Interface mutations in a nanobody designed against a DUF7674 protein

The target was a bacterial DUF7674 domain-containing protein.

Target sequence: MNSKKLNMMLIENFPNLIDKYNEEVEWQEGDDTGSHTVYGDVLAPYLIECIVQNNESEVIKILKFIERILELNIKYSDEVIAFSILERIEYEYRNSILLNSNYGELSKKVIEEIRKFNSQ

Starting nanobody, numbered sequentially along its chain: QVQLVESGGGLVQAGGSLRLSCAASGNISLINTWGWYRQTPGSQRELVATIYLGVNGSAGNTNYVDSVKGRFTISGDNAKNTVYLQMSSLKPEDTAVYYCNLEFPIFGEGRPYNYWGQGTQVTVSS

Modelled complex:
Amino acid sequence: MNSKKLNMMLIENFPNLIDKYNEEVEWQEGDDTGSHTVYGDVLAPYLIECIVQNNESEVIKILKFIERILELNIKYSDEVIAFSILERIEYEYRNSILLNSNYGELSKKVIEEIRKFNSQ
Amino acid sequence: QVQLVESGGGLVQAGGSLRLSCAASGNISLINTWGWYRQTPGSQRELVATIYLGVNGSAGNTNYVDSVKGRFTISGDNAKNTVYLQMSSLKPEDTAVYYCNLEFPIFGEGRPYNYWGQGTQVTVSS
């Protein structure tokens, strides 16, 4: 797994983000732009927007996509999901019923890990 | 603080087998990578095998240096915070000090923690 492959997975599953994606990468390394940056600046804000707007169907779609990435059990993509998406979301929206009701099982484990380190 | 304790090294005849173990004490992240490295006097440490034991908790992705593929198997047990290296068909050139490595990222910090064991000697006689 490299950044280009992971970036293409994002756009294939969320083609509505193509304009935001192109804005993010066009003056960087294009499709080879680091996925921590792409996911952190494109997907995470989109998820937050959907939470704020109470767009349950899209939140569920995003959380299922995140869970599918964790199911691959790949170090690079797991780190992108954990540190560029879930750490921020837990910090800002830890009390969201919409999120906490819809995390997949692997995502829940990551959230529990984030909480464990924050409480220490 | 995490400490790594290696065991299972020793002297073995060529063609024989050994199983190395490395156990971590303390709290480690579920997102972690274990490795076995080896070193002979006068050389840099060489990667032997790695295993990513990720959030999934199943046998994760493994990597091996070409010279040990098919002979060595790395495995992990998240419940025991332990990694293993099963070494079979041992050759004299496998003689080295074997080191366990554990790397895991820390939430809230910008870089991963990296821990090393003290090493265990493996000697393969012809």

All structures and binding outcomes reported here were computed rather than measured.

The first candidate carried V55S/E103I. In the nanobody, Val55 of CDR2 had rested against target Leu106, Lys109 and Val110, and Glu103 of CDR3 had formed a salt bridge with target Lys75. Introducing the pair was predicted to lower binding sharply, and no reliable complex emerged. Removing a hydrophobic contact and a charge pair together probably cost too much, and the starting sequence remained the working design.

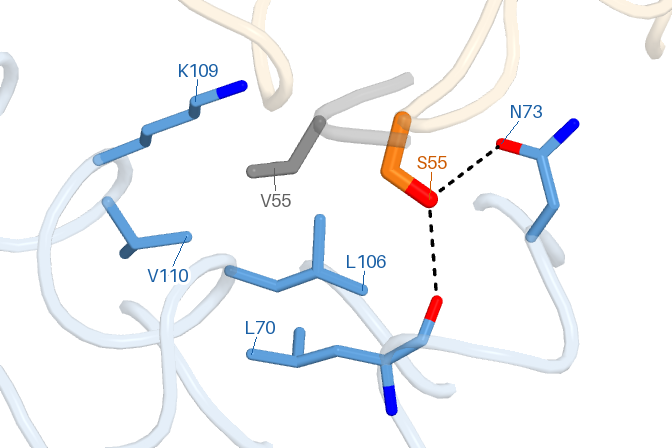
V55S is shown with the old side chain in gray, the new one in orange, and target Leu106, Lys109 and Val110 in blue. These views use one predicted model apiece and draw its polar contacts as dashes; the description keeps to bonds found in a majority of the models.

L30R/I106M replaced Leu30 in CDR1, which grazed target Lys109 and Glu113, and Ile106 in CDR3, which lay against target Phe117. Relative to the working design, the candidate was modelled as a far poorer binder. Its position on the target was uncertain, so no contacts could explain the loss.

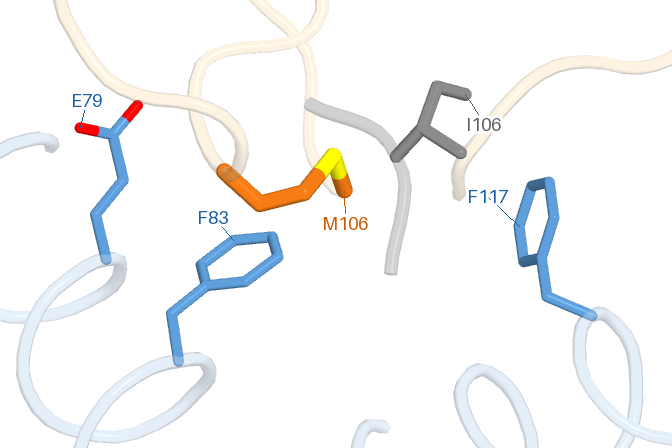
I106M is overlaid on the earlier design's pose, beside target Glu79, Phe83 and Phe117.

I31P/N56S changed Ile31 in CDR1, which brushed target Glu79 and Ala82, and Asn56 in CDR2, which contacted target Asn73 and Leu106. The predicted interaction was about as strong as before, and the mutations were not kept. Pro31 made no stable contact, Ser56 made only faint ones, and binder Ile106 left target Phe117. New backbone hydrogen bonds from binder Gly54 and Ala59 to target Asn73 may have compensated.

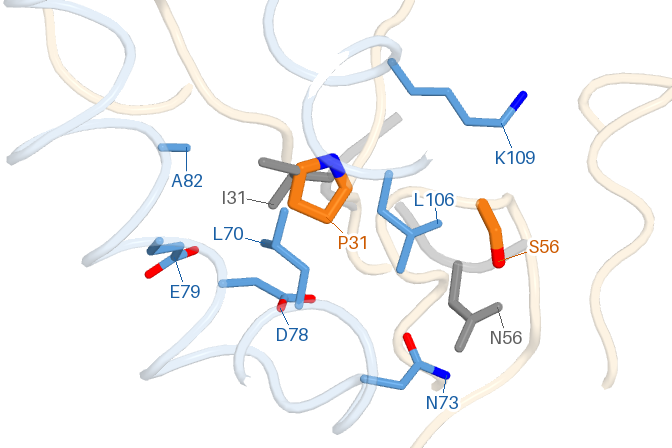
I31P/N56S is shown with target Asn73, Glu79, Ala82, Leu106 and Lys109.

G54V/I106L/F107R altered binder Gly54, near target Asn73 and Asp78, along with Ile106 and its CDR3 neighbor Phe107. The Phe107 ring had nestled among target Ala82, Phe83, Glu87, Glu113, Ile114 and Phe117. Introducing these mutations greatly reduced computed binding and left no dependable pose. Placing a charge in that largely hydrophobic patch may have been costly, although the other mutations could also have contributed.

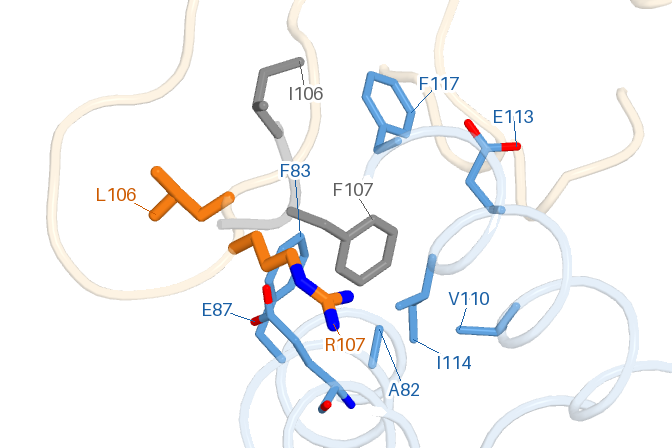
I106L/F107R is superimposed on the earlier design's pose, with target Phe83, Glu87, Ile114 and Phe117.

L30D/F107A made the lightly engaged Leu30 acidic and removed the Phe107 ring from the same patch. The result was expected to be a poorer binder than the working design. Ala107 only skimmed target Phe83, while Asp30 made a backbone hydrogen bond to target Glu113 but brought two negative charges close. Lost packing and repulsion were both plausible causes.

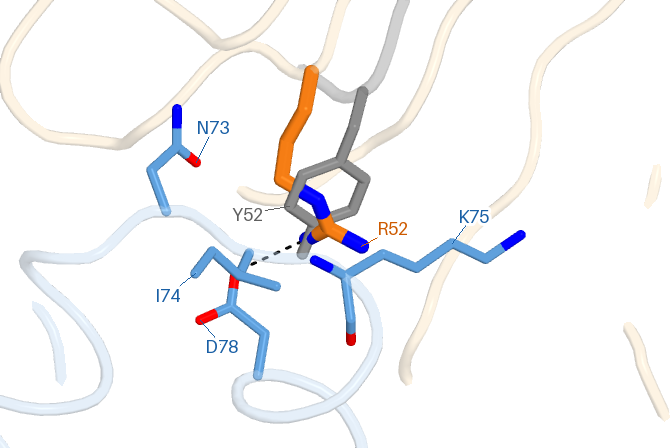

Y52R/G108A changed binder Tyr52 in CDR2, which lay along target Asn73, Ile74, Lys75 and Asp78 and hydrogen-bonded to Asp78, and binder Gly108 in CDR3, whose backbone bonded to target Glu87.That candidate, which was tested just before L30D/F107A and against the same working design, had a much weaker predicted interaction and could not be placed reliably. Arginine may have been a poor substitute for a flat ring beside the positive target Lys75, but the two mutations were not tested separately.



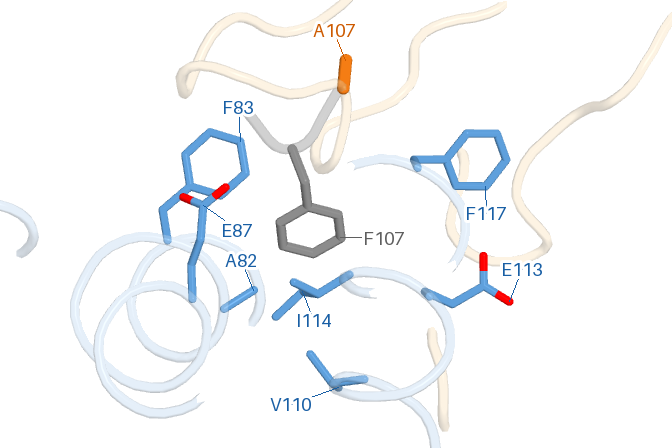
F107A, from the L30D/F107A candidate, is shown with target Ala82, Phe83, Ile114 and Phe117.

I31Q/Y52F/N56H removed the Tyr52 hydroxyl that bonded to target Asp78 and again replaced binder Ile31 and Asn56, near target Ala82 and Asn73 respectively. Introducing the three was predicted to lower binding severely. Phe52 retained the ring packing without the hydrogen bond, Gln31 made only marginal contacts, and His56 lost target Leu106. This suggested a role for the hydroxyl without isolating it.

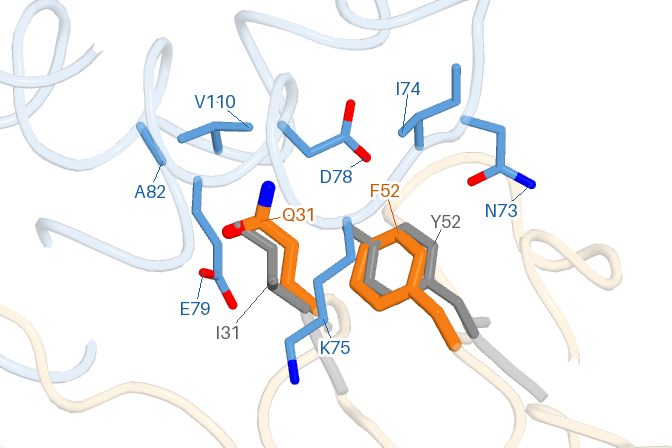
I31Q/Y52F is shown with target Asn73, Lys75, Asp78 and Ala82.

N27S/I31Y/F107L changed Asn27 in CDR1, which just reached target Gln120, together with the loosely engaged Ile31 and the extensively packed Phe107. The candidate was modelled as a poorer binder than the working design. Tyr31 settled against target Ala82, Phe83 and Val110, but Leu107 reached only target Phe83 and Glu87. The new packing apparently did not offset what was lost.

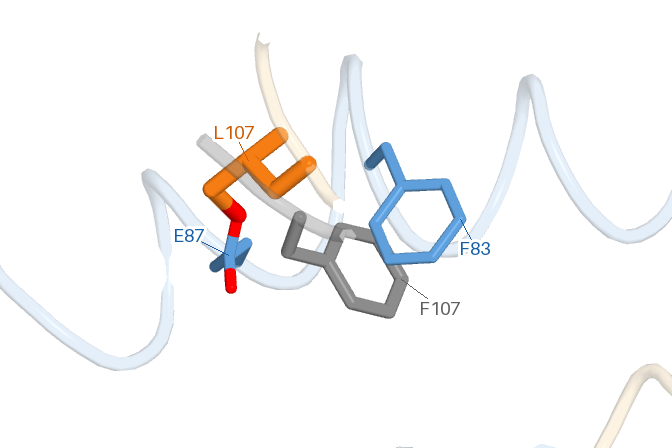
F107L is shown with target Phe83 and Glu87, the old binder overlaid on the new pose.

N27L/T33R/Y52K replaced the peripheral Asn27, the CDR1 residue Thr33, which hydrogen-bonded to target Lys75, and Tyr52, which lay against the same lysine. The computed interaction was far weaker, with no well-defined complex. Two new positive charges near target Lys75, in place of its partners, offered a likely explanation.

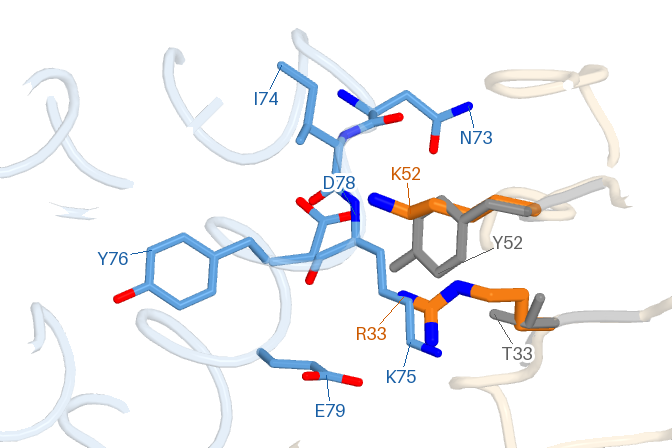
T33R/Y52K is overlaid on the earlier design's pose, near target Asn73, Lys75 and Asp78.

I31L/I106R exchanged two binder isoleucines, the first lightly touching target Glu79 and Ala82 and the second lying against target Phe117. Introducing the pair raised predicted binding, and the candidate became the working design. Leu31 packed against target Phe83, which Arg106 only grazed, and binder Leu53 gained a backbone hydrogen bond to target Asn73. Leucine's different branching may have helped it reach the ring.

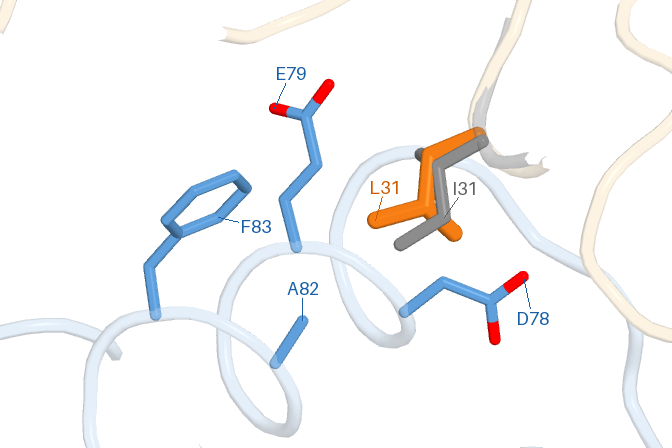
I31L is shown with target Asp78, Glu79, Ala82 and Phe83.

L31Y alone then replaced the leucine that contacted target Phe83. Relative to the working design, it was predicted to make a much poorer binder. Tyr31 lay against target Ala82 instead, and the CDR2 hydrogen bonds around target Asn73 rearranged, with those from binder Leu53, Asn56 and Asn61 giving way to bonds from Gly54 and Ser58. The bulkier ring probably disturbed how the nanobody sat.

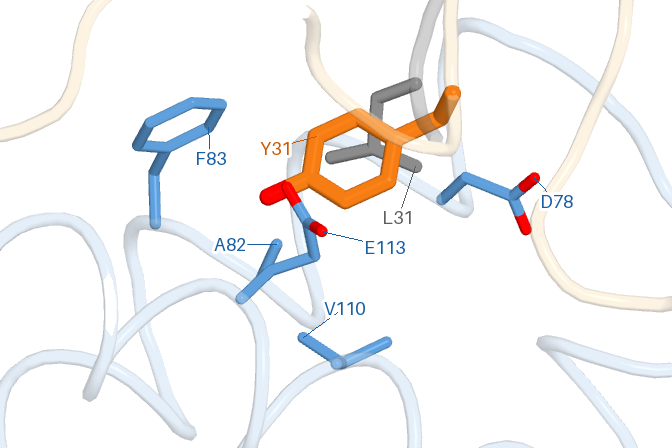
L31Y is shown with target Ala82, Phe83 and Val110.

L53I/F104I/G108D changed binder Leu53 and Gly108, whose backbones bonded to target Asn73 and Glu87 respectively, and Phe104 in CDR3, which contacted target Phe117. The modelled interaction was neither clearly stronger nor weaker, and the candidate was set aside. Neither isoleucine held a stable contact. However, Asp108 met target Phe117 and the backbone of binder Ala59 bonded to target Asn73, possibly balancing the losses.

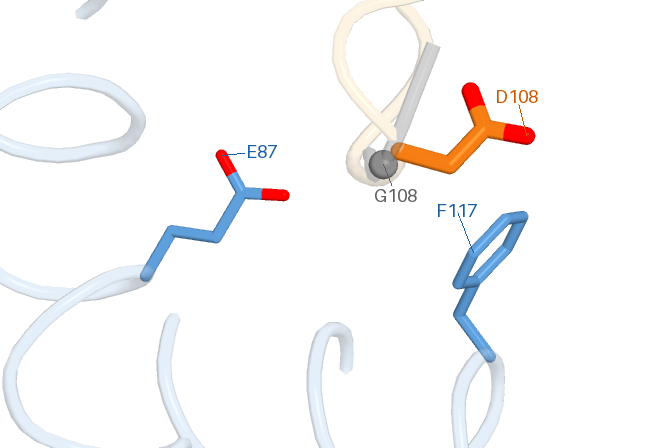
G108D is shown with target Glu87 and Phe117.

L30I/R106I replaced Leu30, which now lay against target Lys109 and Glu113 with a backbone bond to the latter, and reverted Arg106, which skimmed target Phe83. Introducing both left predicted binding essentially intact, and neither was kept. Ile30 retained the packing without the bond, and Ile106 regained target Phe117. This hinted that the earlier gain owed more to Leu31 than to Arg106.

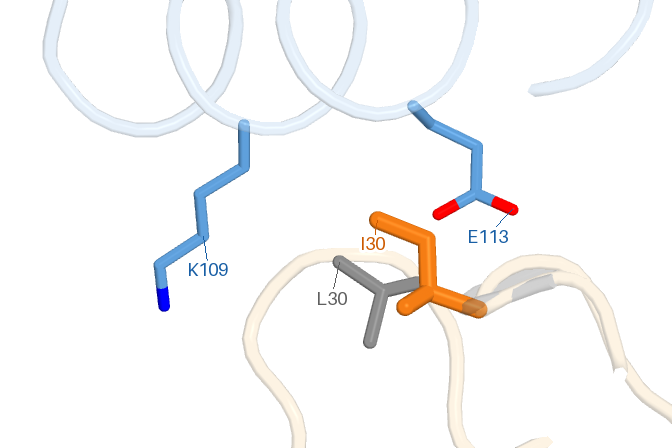
L30I is shown with target Lys109 and Glu113.

P105R replaced a CDR3 proline that rested on target Phe83. The candidate was computed to be a better binder and became the working design. Arg105 contacted the same ring, while binder Ser29 lost target Phe117 and binder Leu53 lost its backbone bond, so the contacts did not explain the gain. A freer loop or attraction to nearby target Glu79 might have contributed.

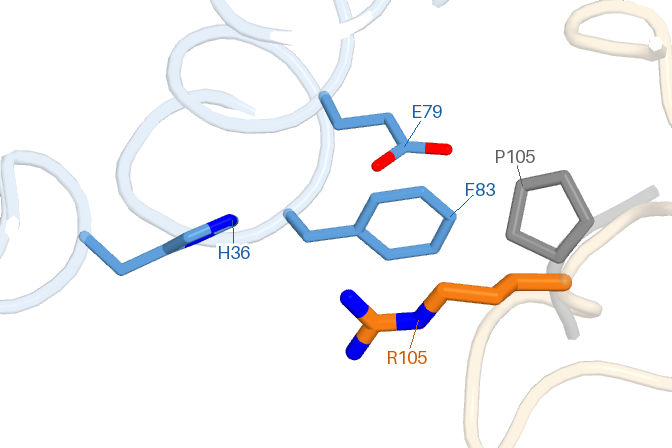
P105R is shown with target His36, Glu79 and Phe83.

P112E changed another CDR3 proline, one without any lasting target contact. The predicted interaction was about as strong as before, and the working design was retained. Glu112 likewise stayed clear of the target, which probably accounted for the tolerance, although binder Asn61 lost a hydrogen bond to the backbone of target Asn73.

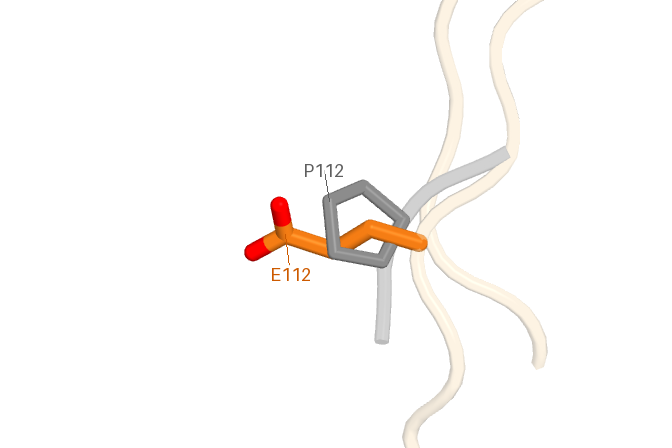
P112E is shown with no target residue close enough to draw.

S29F/L30I/F107P changed Ser29 in CDR1, which brushed target Glu113 and Phe117, Leu30, which contacted target Lys109 and Glu113, and Phe107, which filled the hydrophobic patch. Introducing the three increased predicted binding, and all were carried forward. Phe29 packed among target Phe83, Glu113, Ile114 and Phe117, Pro107 covered target Ile114 and Phe117, and Ile30 kept target Glu113. Binder Asn27 also gained a hydrogen bond to target Gln120. CDR1 appeared to have taken over the aromatic role from CDR3, which would explain why Phe107 could be replaced here.

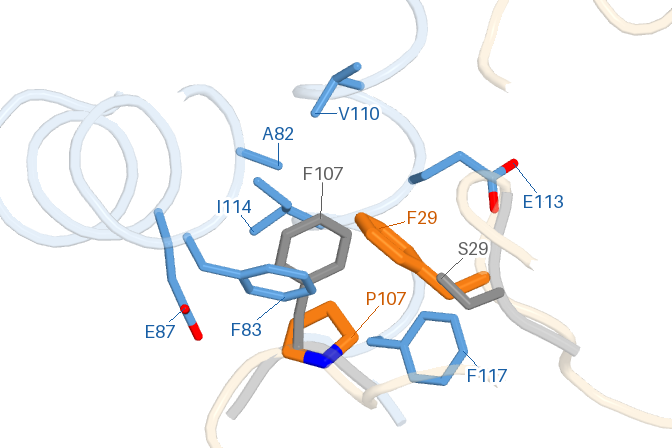
S29F/F107P is shown with target Phe83, Glu113, Ile114 and Phe117.

N27T/I30R/A59R replaced Asn27, now engaged with target Phe117 and Gln120, Ile30 on target Glu113, and Ala59 in CDR2, whose backbone bonded to target Asn73. The result was expected to be a poorer binder than the working design. Thr27 shifted to target Lys116, and Arg59 kept the backbone bond. Arg30 formed a salt bridge with target Glu113 but approached the positive target Lys116. That repulsion and the lost Asn27 contacts may have outweighed the new charge pair.

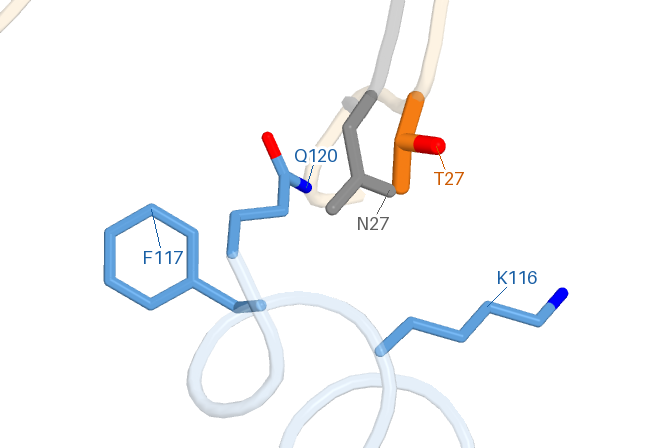
N27T is shown with target Lys116, Phe117 and Gln120.

N27W/L53H/P107H altered binder Asn27 and Leu53, hydrogen-bonded to target Gln120 and Asn73 respectively, and Pro107, which lay on target Ile114 and Phe117. The modelled interaction was weaker than that of the working design. Trp27 and His53 made only glancing contacts. His107 bonded to target Glu87 and touched target Phe117, but binder Phe29 and Phe104 both lost that ring, suggesting that the aromatic cluster had been disrupted.

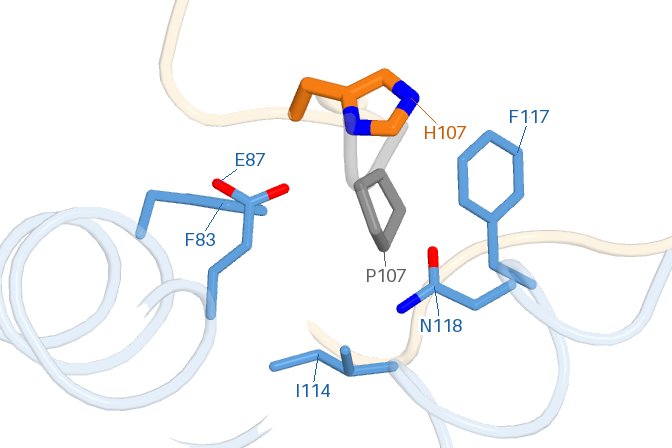
P107H is shown with target Phe83, Glu87, Ile114 and Phe117.

The best design overall carried S29F/L30I/I31L/P105R/I106R/F107P. It was predicted to bind far better than the starting nanobody, with a confidently modelled interface.

Its sequence was: QVQLVESGGGLVQAGGSLRLSCAASGNIFILNTWGWYRQTPGSQRELVATIYLGVNGSAGNTNYVDSVKGRFTISGDNAKNTVYLQMSSLKPEDTAVYYCNLEFRRPGEGRPYNYWGQGTQVTVSS

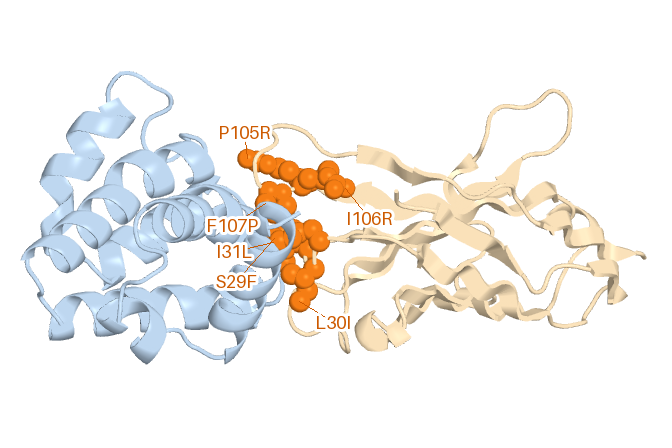
The whole final complex is shown with the target in pale blue, the binder in pale orange and the side chains that differ from the start as orange spheres.

Taken together, the predictions favored an aromatic ring in the patch formed by target Phe83, Ile114 and Phe117, supplied by binder Phe107 or, in the best design, by Phe29 with Pro107 alongside. Single mutations supported leucine over tyrosine at binder position 31 and arginine over proline at 105. The best design also kept binder Thr33 and Glu103 as polar partners of target Lys75, binder Tyr52 bonded to target Asp78, binder Val55 against target Leu106 and Val110, and binder Asn27 bonded to target Gln120, although the evidence for these came from combined mutations. The predictions disfavored removing the ring from the patch without an equivalent replacement, stripping target Lys75 and Asp78 of their partners, and placing like charges beside target Lys75, Glu113 or Lys116.